# Reshaping a minibinder against a DUF4031 protein

The binder covers a mixed surface on its target, a DUF4031 domain-containing protein from Pseudomonadota: strands bearing nonpolar residues and histidines, charged loops, and helices rich in arginine. Nothing here was measured; all structures and binding effects are computed.

Target sequence: MTVYVDDMRAQVGPHVLCHMIADTEAELHAMADAIGQPRHRYQGDHYDISWAQRARAVALGAMEITMRQAGSMHSRRKQLGFLGSPHDAVQWLRAHVASTRGRM

Starting 85-residue minibinder: EDLDDLSDKAKLLLRIAWKLSQFLAVGDDDDDDDLDAALAALEDDDDLSEEERSTARELRRMVRERAGGGDPVEAFRDVFRQLAQ

In silico complex, binder last:
């Protein structure tokens, strides 16, 4: 299982939203279908899902991560082609940013 | 749940929140200055539209005013909720 939901907790009207990402688009879209998130809501790299949908995703095996972890994993995917583990994502991004700044 | 009736402002704020998550990772969870720095980076991000950068500037200003020495993450969520109504 390789679907992740973060803790953004952004309130938009009556909805409290978070981000959902996955290792592959196939896994992401399958989870979106399972929790009732329609395909046209795909943002090209993630879904914004409600807190109720988040709870359903977790019940179906999604891993809870932080917003910092989700952003770090997305940055890593842009650079390396894969999300990798949430456990080392923040440290990876900090090291990556330091390396790019030190090239000067 | 039906998210199809989100306002244009709410959609803009959600796009900003996603991009903000990528800058927040540079700091640690206890470093409140990292949120302000992340918002500042969004203000200058060439990948954002001018509307998005202007909104990030507004967010940063309001968060700084509301936090006042309190928790800027809580201030951010309060400002986000207010603007996304």
């Amino acid at each position: 299982m390789t679907v992740y939901v973060d803790d953004m907790r952004a309130q938009v009207g009556p909805h409290v939203l978070c981000h959902m990402i996955a290792d592959t688009e196939a896994e992401l879209h399958a989870m979106a279908d399972a929790i009732g998130q329609p395909r046209h809501r795909y943002q090209g790299d993630h879904y914004d899902i409600s807190w109720a949908q988040r709870a359903r995703a977790v019940a179906l095996g999604a891993m809870e991560i932080t917003m910092r972890q989700a952003g770090s994993m997305h940055s890593r995917r842009k650079q390396l082609g894969f999300l990798g583990s949430p456990h080392d994502a923040v440290q990876w991004l900090r090291a990556h940013v330091a390396s790019t700044r030190g090239r000067m | 749940e039906d998210l199809d009736d989100l306002s244009d402002k709410a959609k803009l704020l959600l796009r900003i929140a996603w991009k903000l998550s990528q800058f927040l990772a540079v700091g640690d969870d206890d470093d409140d200055d990292d949120l302000d720095a992340a918002l500042a980076a969004l203000e200058d991000d060439d990948d954002l539209s001018e509307e998005e950068r202007s909104t990030a500037r507004e967010l940063r200003r309001m968060v700084r005013e509301r936090a006042g020495g309190g928790d800027p993450v809580e201030a951010f969520r309060d400002v986000f909720r207010q603007l996304a109504q």

Each mutant is built on the working design, the best so far, and compared with it. Mutated residues belong to the binder, and the partners they touch belong to the target.

## 1. K9R, S21R, G27V, D29P

In the binder, Lys9 has no steady partner, Ser21 rests on Met67, the Gly27 backbone hydrogen-bonds to Arg94, and Asp29 forms a salt bridge with Arg68. If these mutations are applied, binding is predicted to go down.

Arg21 reaches Gly71 and His74, but the hydrogen bond and salt bridge disappear. Binder Leu24 also leaves Met67, suggesting that the long arginine crowds its neighbor.

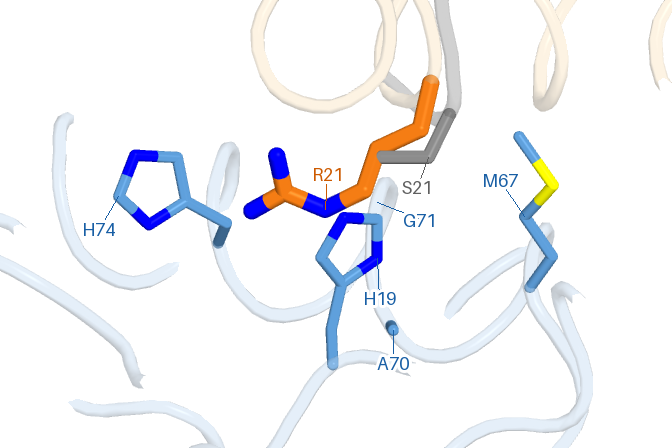
S21R near target Met67, Gly71 and His74, with the old side chain gray, the new one orange and target residues blue. Dashes in these pictures mark polar contacts in a single prediction; only those that persist from model to model count as bonds in the text.

## 2. A10E, W18Y, D34N, A84Y

Binder Trp18 lies against His19, Ile21, Asp45, His46 and His74, hydrogen-bonding to Asp45. Ala10 grazes Val12, Ala84 rests on it, and Asp34 brushes Arg68. Due to these mutations, the modelled interaction is undermined.

Glu10 and Tyr84 contact Val12, while Asn34 changes little. Tyr18 shifts the hydrogen bond from Asp45 to His74, possibly a poor trade.

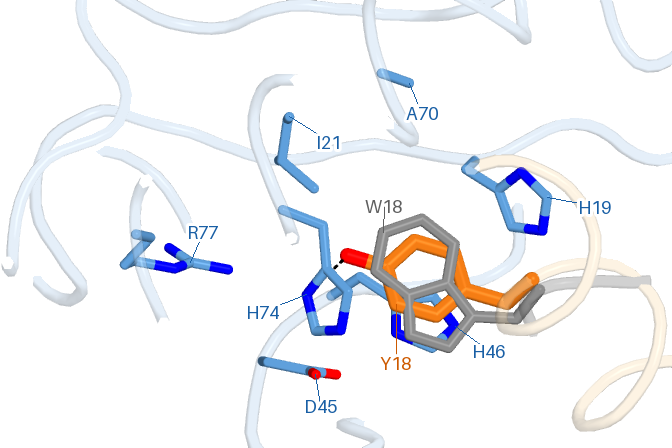
W18Y among target His19, Ile21, Asp45, His46 and His74.

## 3. W18Y, V26W

Trp18 occupies that histidine-lined site, while Val26, at the end of helix 1, skims Arg94, Val97 and Arg101. Following these mutations, the complex is predicted to be less stable.

Trp26 gains Leu93 and Val97, but Tyr18 again loses Asp45. Tyrosine probably cannot place its hydrogen-bond donor where tryptophan does, although neither mutation is tested alone.

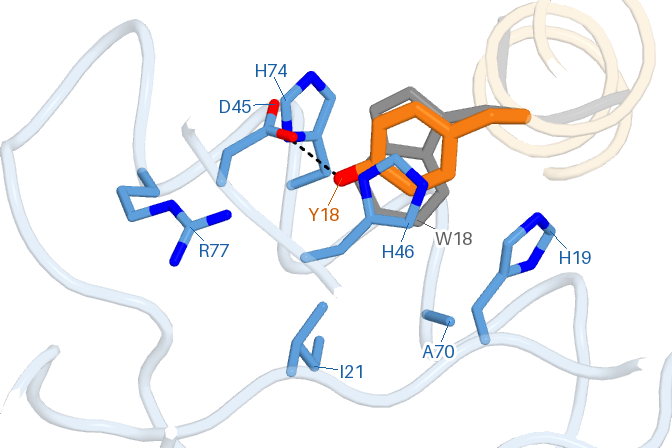
W18Y beside target Asp45, His46 and His74.

## 4. L24F, A25L, D29S, F80Y

Leu24 contacts Met67 and Arg68, Ala25 meets Leu93 and Arg94, Asp29 pairs with Arg68, and Phe80 covers target Ala10, Gln11 and Val12. Introduced into the working design, these mutations produce a predicted loss in binding.

Leu25 meets Arg68, but Phe24 only grazes it, Ser29 has no steady partner, and Tyr80 keeps only Ala10. Positions 24 and 25 lose their backbone hydrogen bonds, perhaps because added bulk holds the helix away.

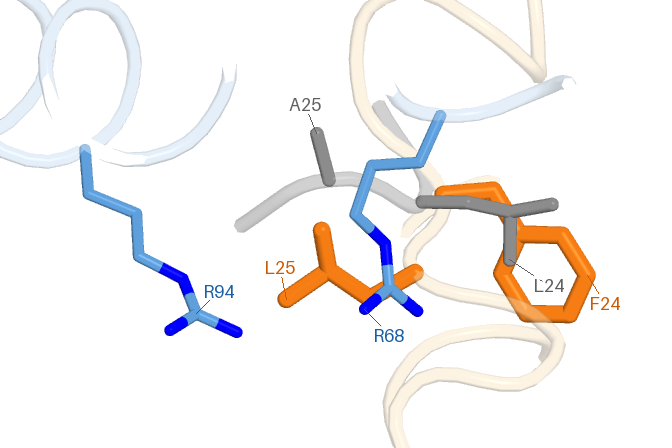
A25L and L24F near target Arg68 and Arg94, with the old binder laid onto the new pose.

## 5. L3Q, D4Q, W18Y, Q22N

Leu3 contacts His15, Leu17 and Arg41, Asp4 engages His40 and Arg41, and Trp18 bonds to Asp45. Gln22 touches Gly71 and His74 and hydrogen-bonds to Lys78. If these mutations are applied, predicted binding will fall sharply.

The binder shifts. Gln3 keeps only His15, Gln4 grazes Arg41, Tyr18 loses Asp45 and Ile21, and Asn22 keeps only Gly71. Loosening several footholds at once probably compounds the loss.

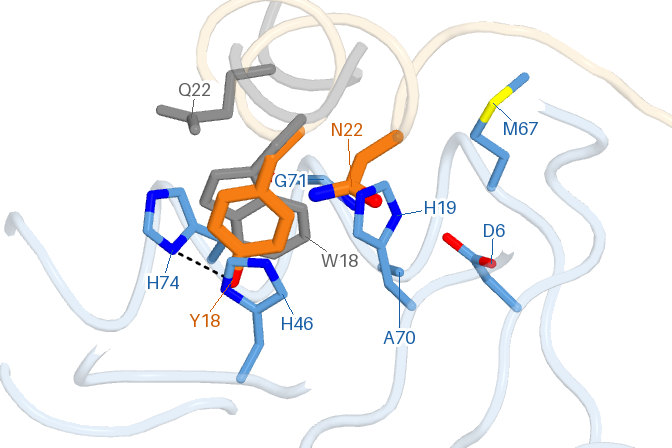
W18Y and Q22N near target His19, His46, Gly71 and His74.

## 6. L3F, A17G, Q22A, L24F

Leu3 sits by Leu17, Ala17 skims Met8, His19 and Met67, Gln22 bonds to Lys78, and Leu24 covers Met67 and Arg68. Due to these mutations, the computed interaction is weakened.

Phe3 adds Gln37, Ile49 and Ser50, but Gly17 has no steady contact, Ala22 keeps only Gly71, and Phe24 holds Arg68 only through its backbone. Glycine may also destabilize helix 1.

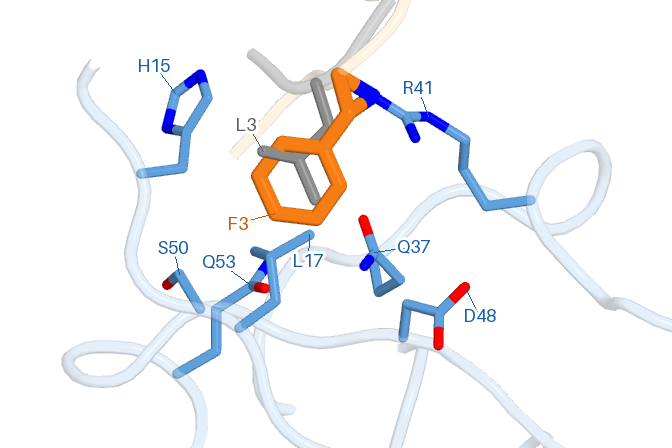
L3F among target His15, Leu17, Gln37, Arg41 and Ser50.

## 7. E1W, S21W

Glu1 brushes His15, Ser50 and Gln53, and Ser21 rests on Met67. Following these mutations, the modelled complex is less stable.

Trp1 meets His15, and Trp21 spreads across Met8, His19, Met67 and Gly71, hydrogen-bonding to Asp6. Yet binder Gln22 loses Gly71 and Leu24 loses Met67. Bulk at position 21 again seems to displace neighbors.

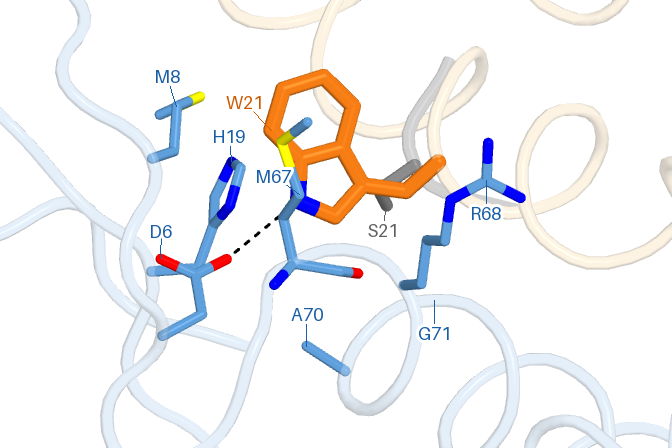
S21W near target Asp6, Met8, His19, Met67 and Gly71.

## 8. Q22N, D29L

Gln22 reaches Lys78, and Asp29 pairs with Arg68. Introduced into the working design, these mutations produce a computed loss in binding.

Both replacements make only glancing contacts, and binder Ala25 loses its backbone bond to Arg94. The end of helix 1 may sit less securely.

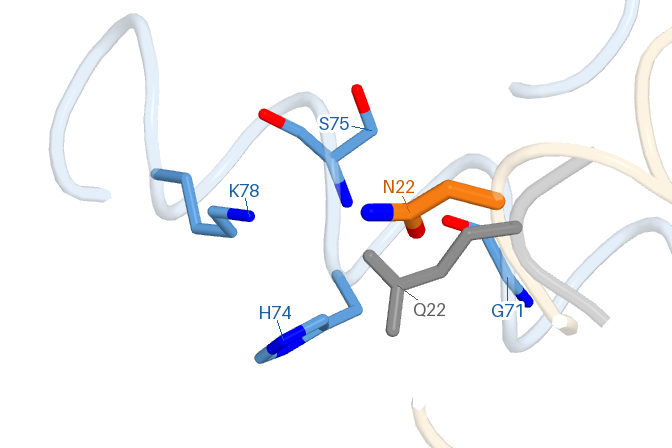
Q22N beside target Gly71, His74, Ser75 and Lys78.

## 9. D2E, D4L

In the N-terminal loop, Asp2 grazes His15, while Asp4 hydrogen-bonds to His40 and pairs with Arg41. If these mutations are applied, binding is expected to stay about flat, and the working design is unchanged.

Glu2 and Leu4 hardly reach the target. Asp4's polar contacts may be worth little because water competes for them, or a new contact between binder Val26 and target Val97 may compensate.

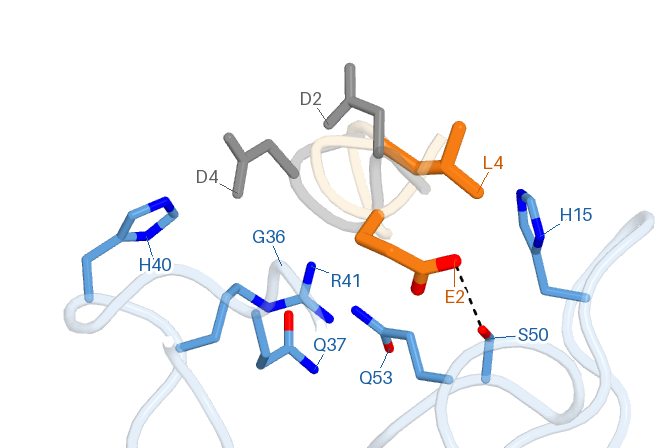
D4L and D2E near target His15, His40 and Arg41.

## 10. D2L, L3G, A25E, F80Y

Asp2 grazes His15, Leu3 and Phe80 lie on the target's strands, and Ala25 tucks against Leu93. Due to these mutations, the predicted interaction is severely undermined.

No reliable bound arrangement emerges, so contacts cannot explain the result. Removing leucine's side chain and placing a charge beside Leu93 are both plausible costs.

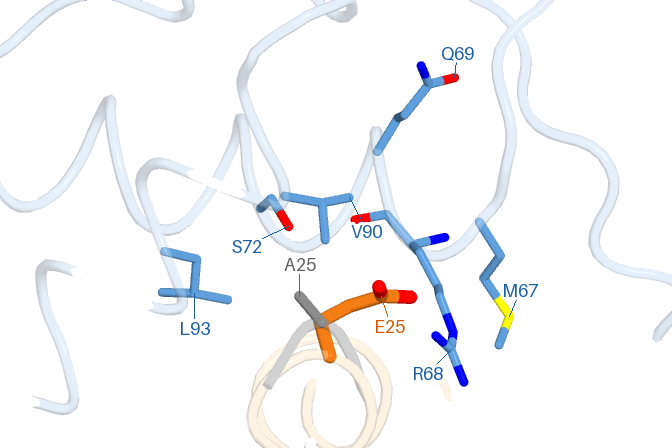
A25E near target Arg68, Ser72, Val90 and Leu93.

## 11. L14D, W18K

On helix 1, Leu14 contacts Leu17 and Trp18 fills the histidine-lined site. Following these mutations, the complex is predicted to be far less stable.

The binder can no longer be placed with confidence. Burying charges where two hydrophobic side chains sat is probably too costly.

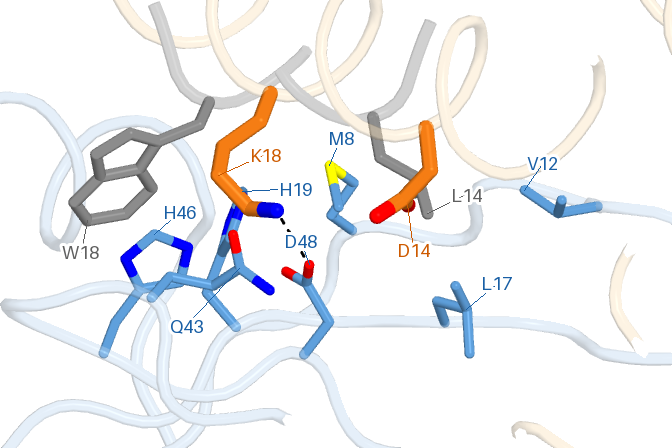
W18K and L14D near target Leu17, His19, His46 and Asp48.

## 12. G27A, D29P

In the loop after helix 1, Gly27 bonds to Arg94 and Asp29 pairs with Arg68. Introduced into the working design, these mutations produce a predicted gain in binding, and both are kept.

Pro29 gives up the salt bridge, but the Ala27 backbone bonds to both arginines. Alanine and proline may stiffen the loop in a useful shape. D29P also appears in mutant 1, so its companions evidently matter.

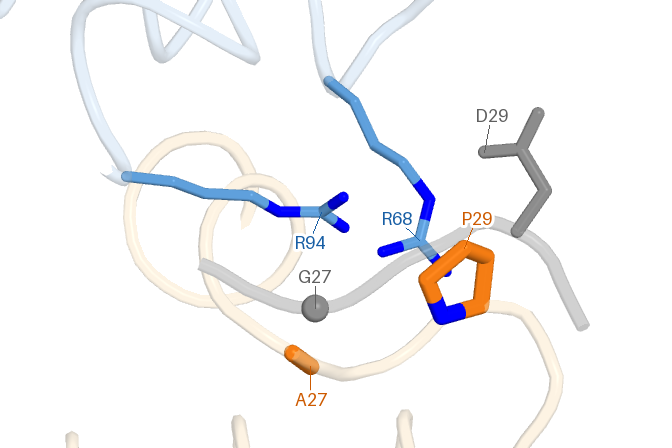
G27A and D29P beside target Arg68 and Arg94.

## 13. L3F, L24F, R60Y, F80Y

Leu3 now contacts His15 and Leu17, Leu24 covers Met67 and Arg68, and Phe80 meets target Ala10 and Gln11. Arg60 has no steady partner. If these mutations are applied, computed binding will go down.

Phe3 spreads further, Phe24 stops leaning on Arg68, Tyr60 stays unengaged, and Tyr80 trades Gln11 for Val12. Hydrogen bonds to target His40 and Lys78 vanish, but no single cause stands out.

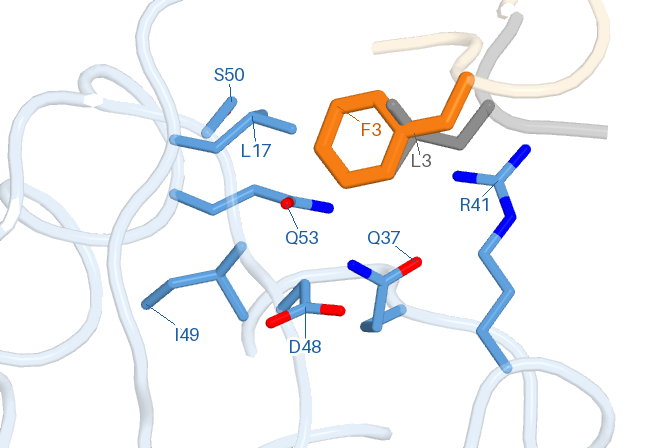
L3F near target Leu17, Arg41, Ile49 and Ser50.

## 14. Q22I, F80Y

Gln22 touches Gly71 and hydrogen-bonds to Ser75 and Lys78, while Phe80 rests on target Ala10 and Gln11. Due to these mutations, the modelled interaction is greatly weakened.

Ile22 contacts Gly71 and His74 without those bonds, and Tyr80 again moves toward Val12. A branched, nonpolar residue may suit position 22 poorly, though F80Y could share the blame.

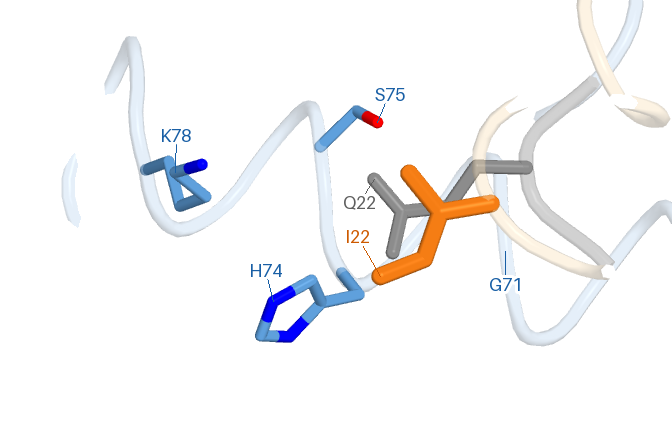
Q22I beside target Gly71, His74, Ser75 and Lys78.

## 15. Q22K, R77Y

Gln22 bonds to Ser75 and Lys78, while binder Arg77, on helix 4, lies against the similarly charged Arg9. Following these mutations, the complex is predicted to be far more stable, and both are carried forward.

Tyr77 rests on target Arg9 and Ala10, probably relieving repulsion. Lys22 keeps Gly71 but loses its hydrogen bonds and sits near the positive Lys78, making tyrosine the likelier contributor, although it is not tested alone.

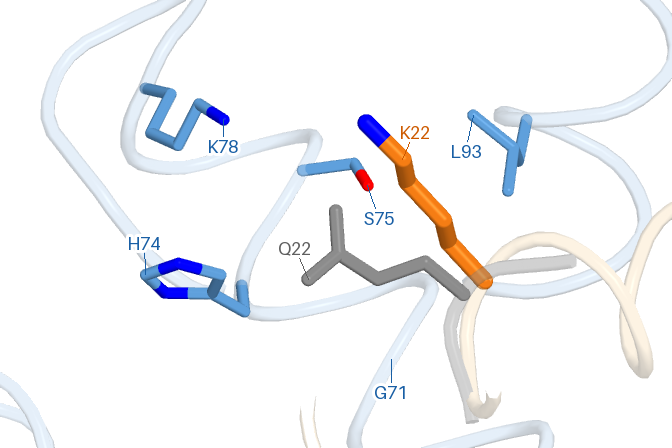
Q22K near target Gly71, Ser75 and Lys78.

## 16. L6D, A17S, D47E, Y77R

Leu6 contacts Val12, Ala17 skims Met8, His19 and Met67, Asp47 is unengaged, and Tyr77 covers target Arg9 and Ala10. Introduced into the working design, these mutations produce a large predicted loss in binding.

Ser17 changes little, and Glu47 gains a salt bridge with Lys78. However, Asp6 withdraws from Val12 and Arg77 again faces Arg9, which together probably outweigh that gain.

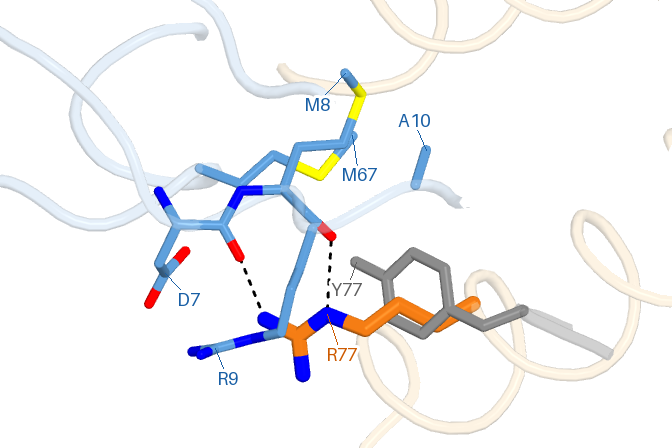
Y77R near target Asp7, Arg9 and Ala10.

## 17. K22P, Y77R

Lys22 touches Gly71, and Tyr77 lies on Arg9 and Ala10 of the target. If these mutations are applied, binding is expected to drop steeply.

Pro22 contacts Gly71, His74 and Ser75, but may distort helix 1, since binder Ser21 loses Met67. Arg77 gains a salt bridge with Asp7, yet presumably restores the repulsion from Arg9.

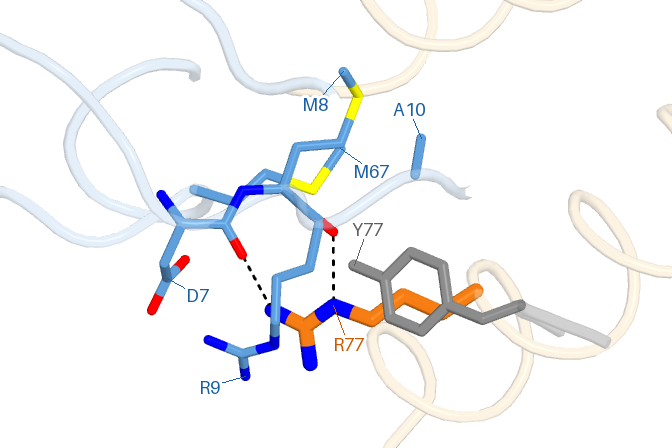
Y77R beside target Asp7, Met8 and Arg9.

## 18. E1D, S21T, V26L, D47E

Ser21 rests on Met67, and Val26 on Leu93 and Val97. Glu1 and Asp47 have no steady partners. Due to these mutations, the predicted interaction is reinforced, and all are kept.

Thr21 retains Met67, Leu26 adds Arg94, and Asp1 and Glu47 make glancing contacts. Binder Leu3 and Asp4 also regain Arg41. Modestly larger side chains may fill space without crowding, but individual contributions are unresolved.

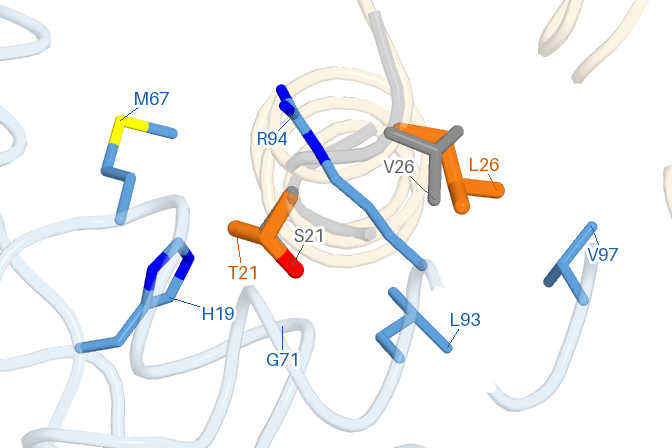
V26L and S21T near target Met67, Leu93, Arg94 and Val97.

## The final design

Mutant 18 is the best overall, with predicted binding far better than the start. It carries E1D, S21T, Q22K, V26L, G27A, D29P, D47E and R77Y.

Final sequence: DDLDDLSDKAKLLLRIAWKLTKFLALADPDDDDDLDAALAALEDDDELSEEERSTARELRRMVRERAGGGDPVEAFYDVFRQLAQ

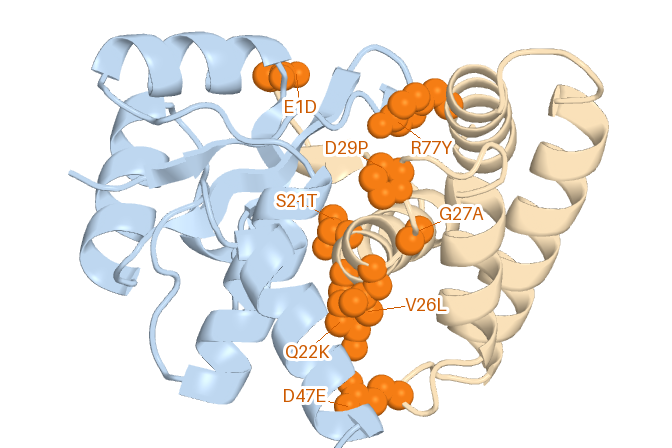
The whole final complex, with the target pale blue, the binder pale orange and side chains that differ from the start as orange spheres.

## What this target wants from a binder

Because mutations come in groups, preferences at single positions are inferences. The predictions favor an interface carried by helix 1, with hydrophobic Leu14 on target Leu17 and Trp18 among the histidines, bonded to Asp45. They favor serine or threonine at 21, leucine at 24, a small residue at 25, and leucine at 26 against target Leu93 and Val97. The following loop does well with Ala27 and Pro29, offering its backbone to target Arg68 and Arg94.

On the flanks, the predictions favor leucines at binder positions 3 and 6, phenylalanine at 80, and uncharged tyrosine at 77 beside target Arg9. Position 22 accommodates long, polar glutamine or lysine.

They disfavor arginine at 77, bulk at 21 or 24, tyrosine at 18 or 80, glycine or proline within helix 1, and charges in place of hydrophobic anchors. Extra contacts or a new salt bridge do not by themselves ensure better predicted binding.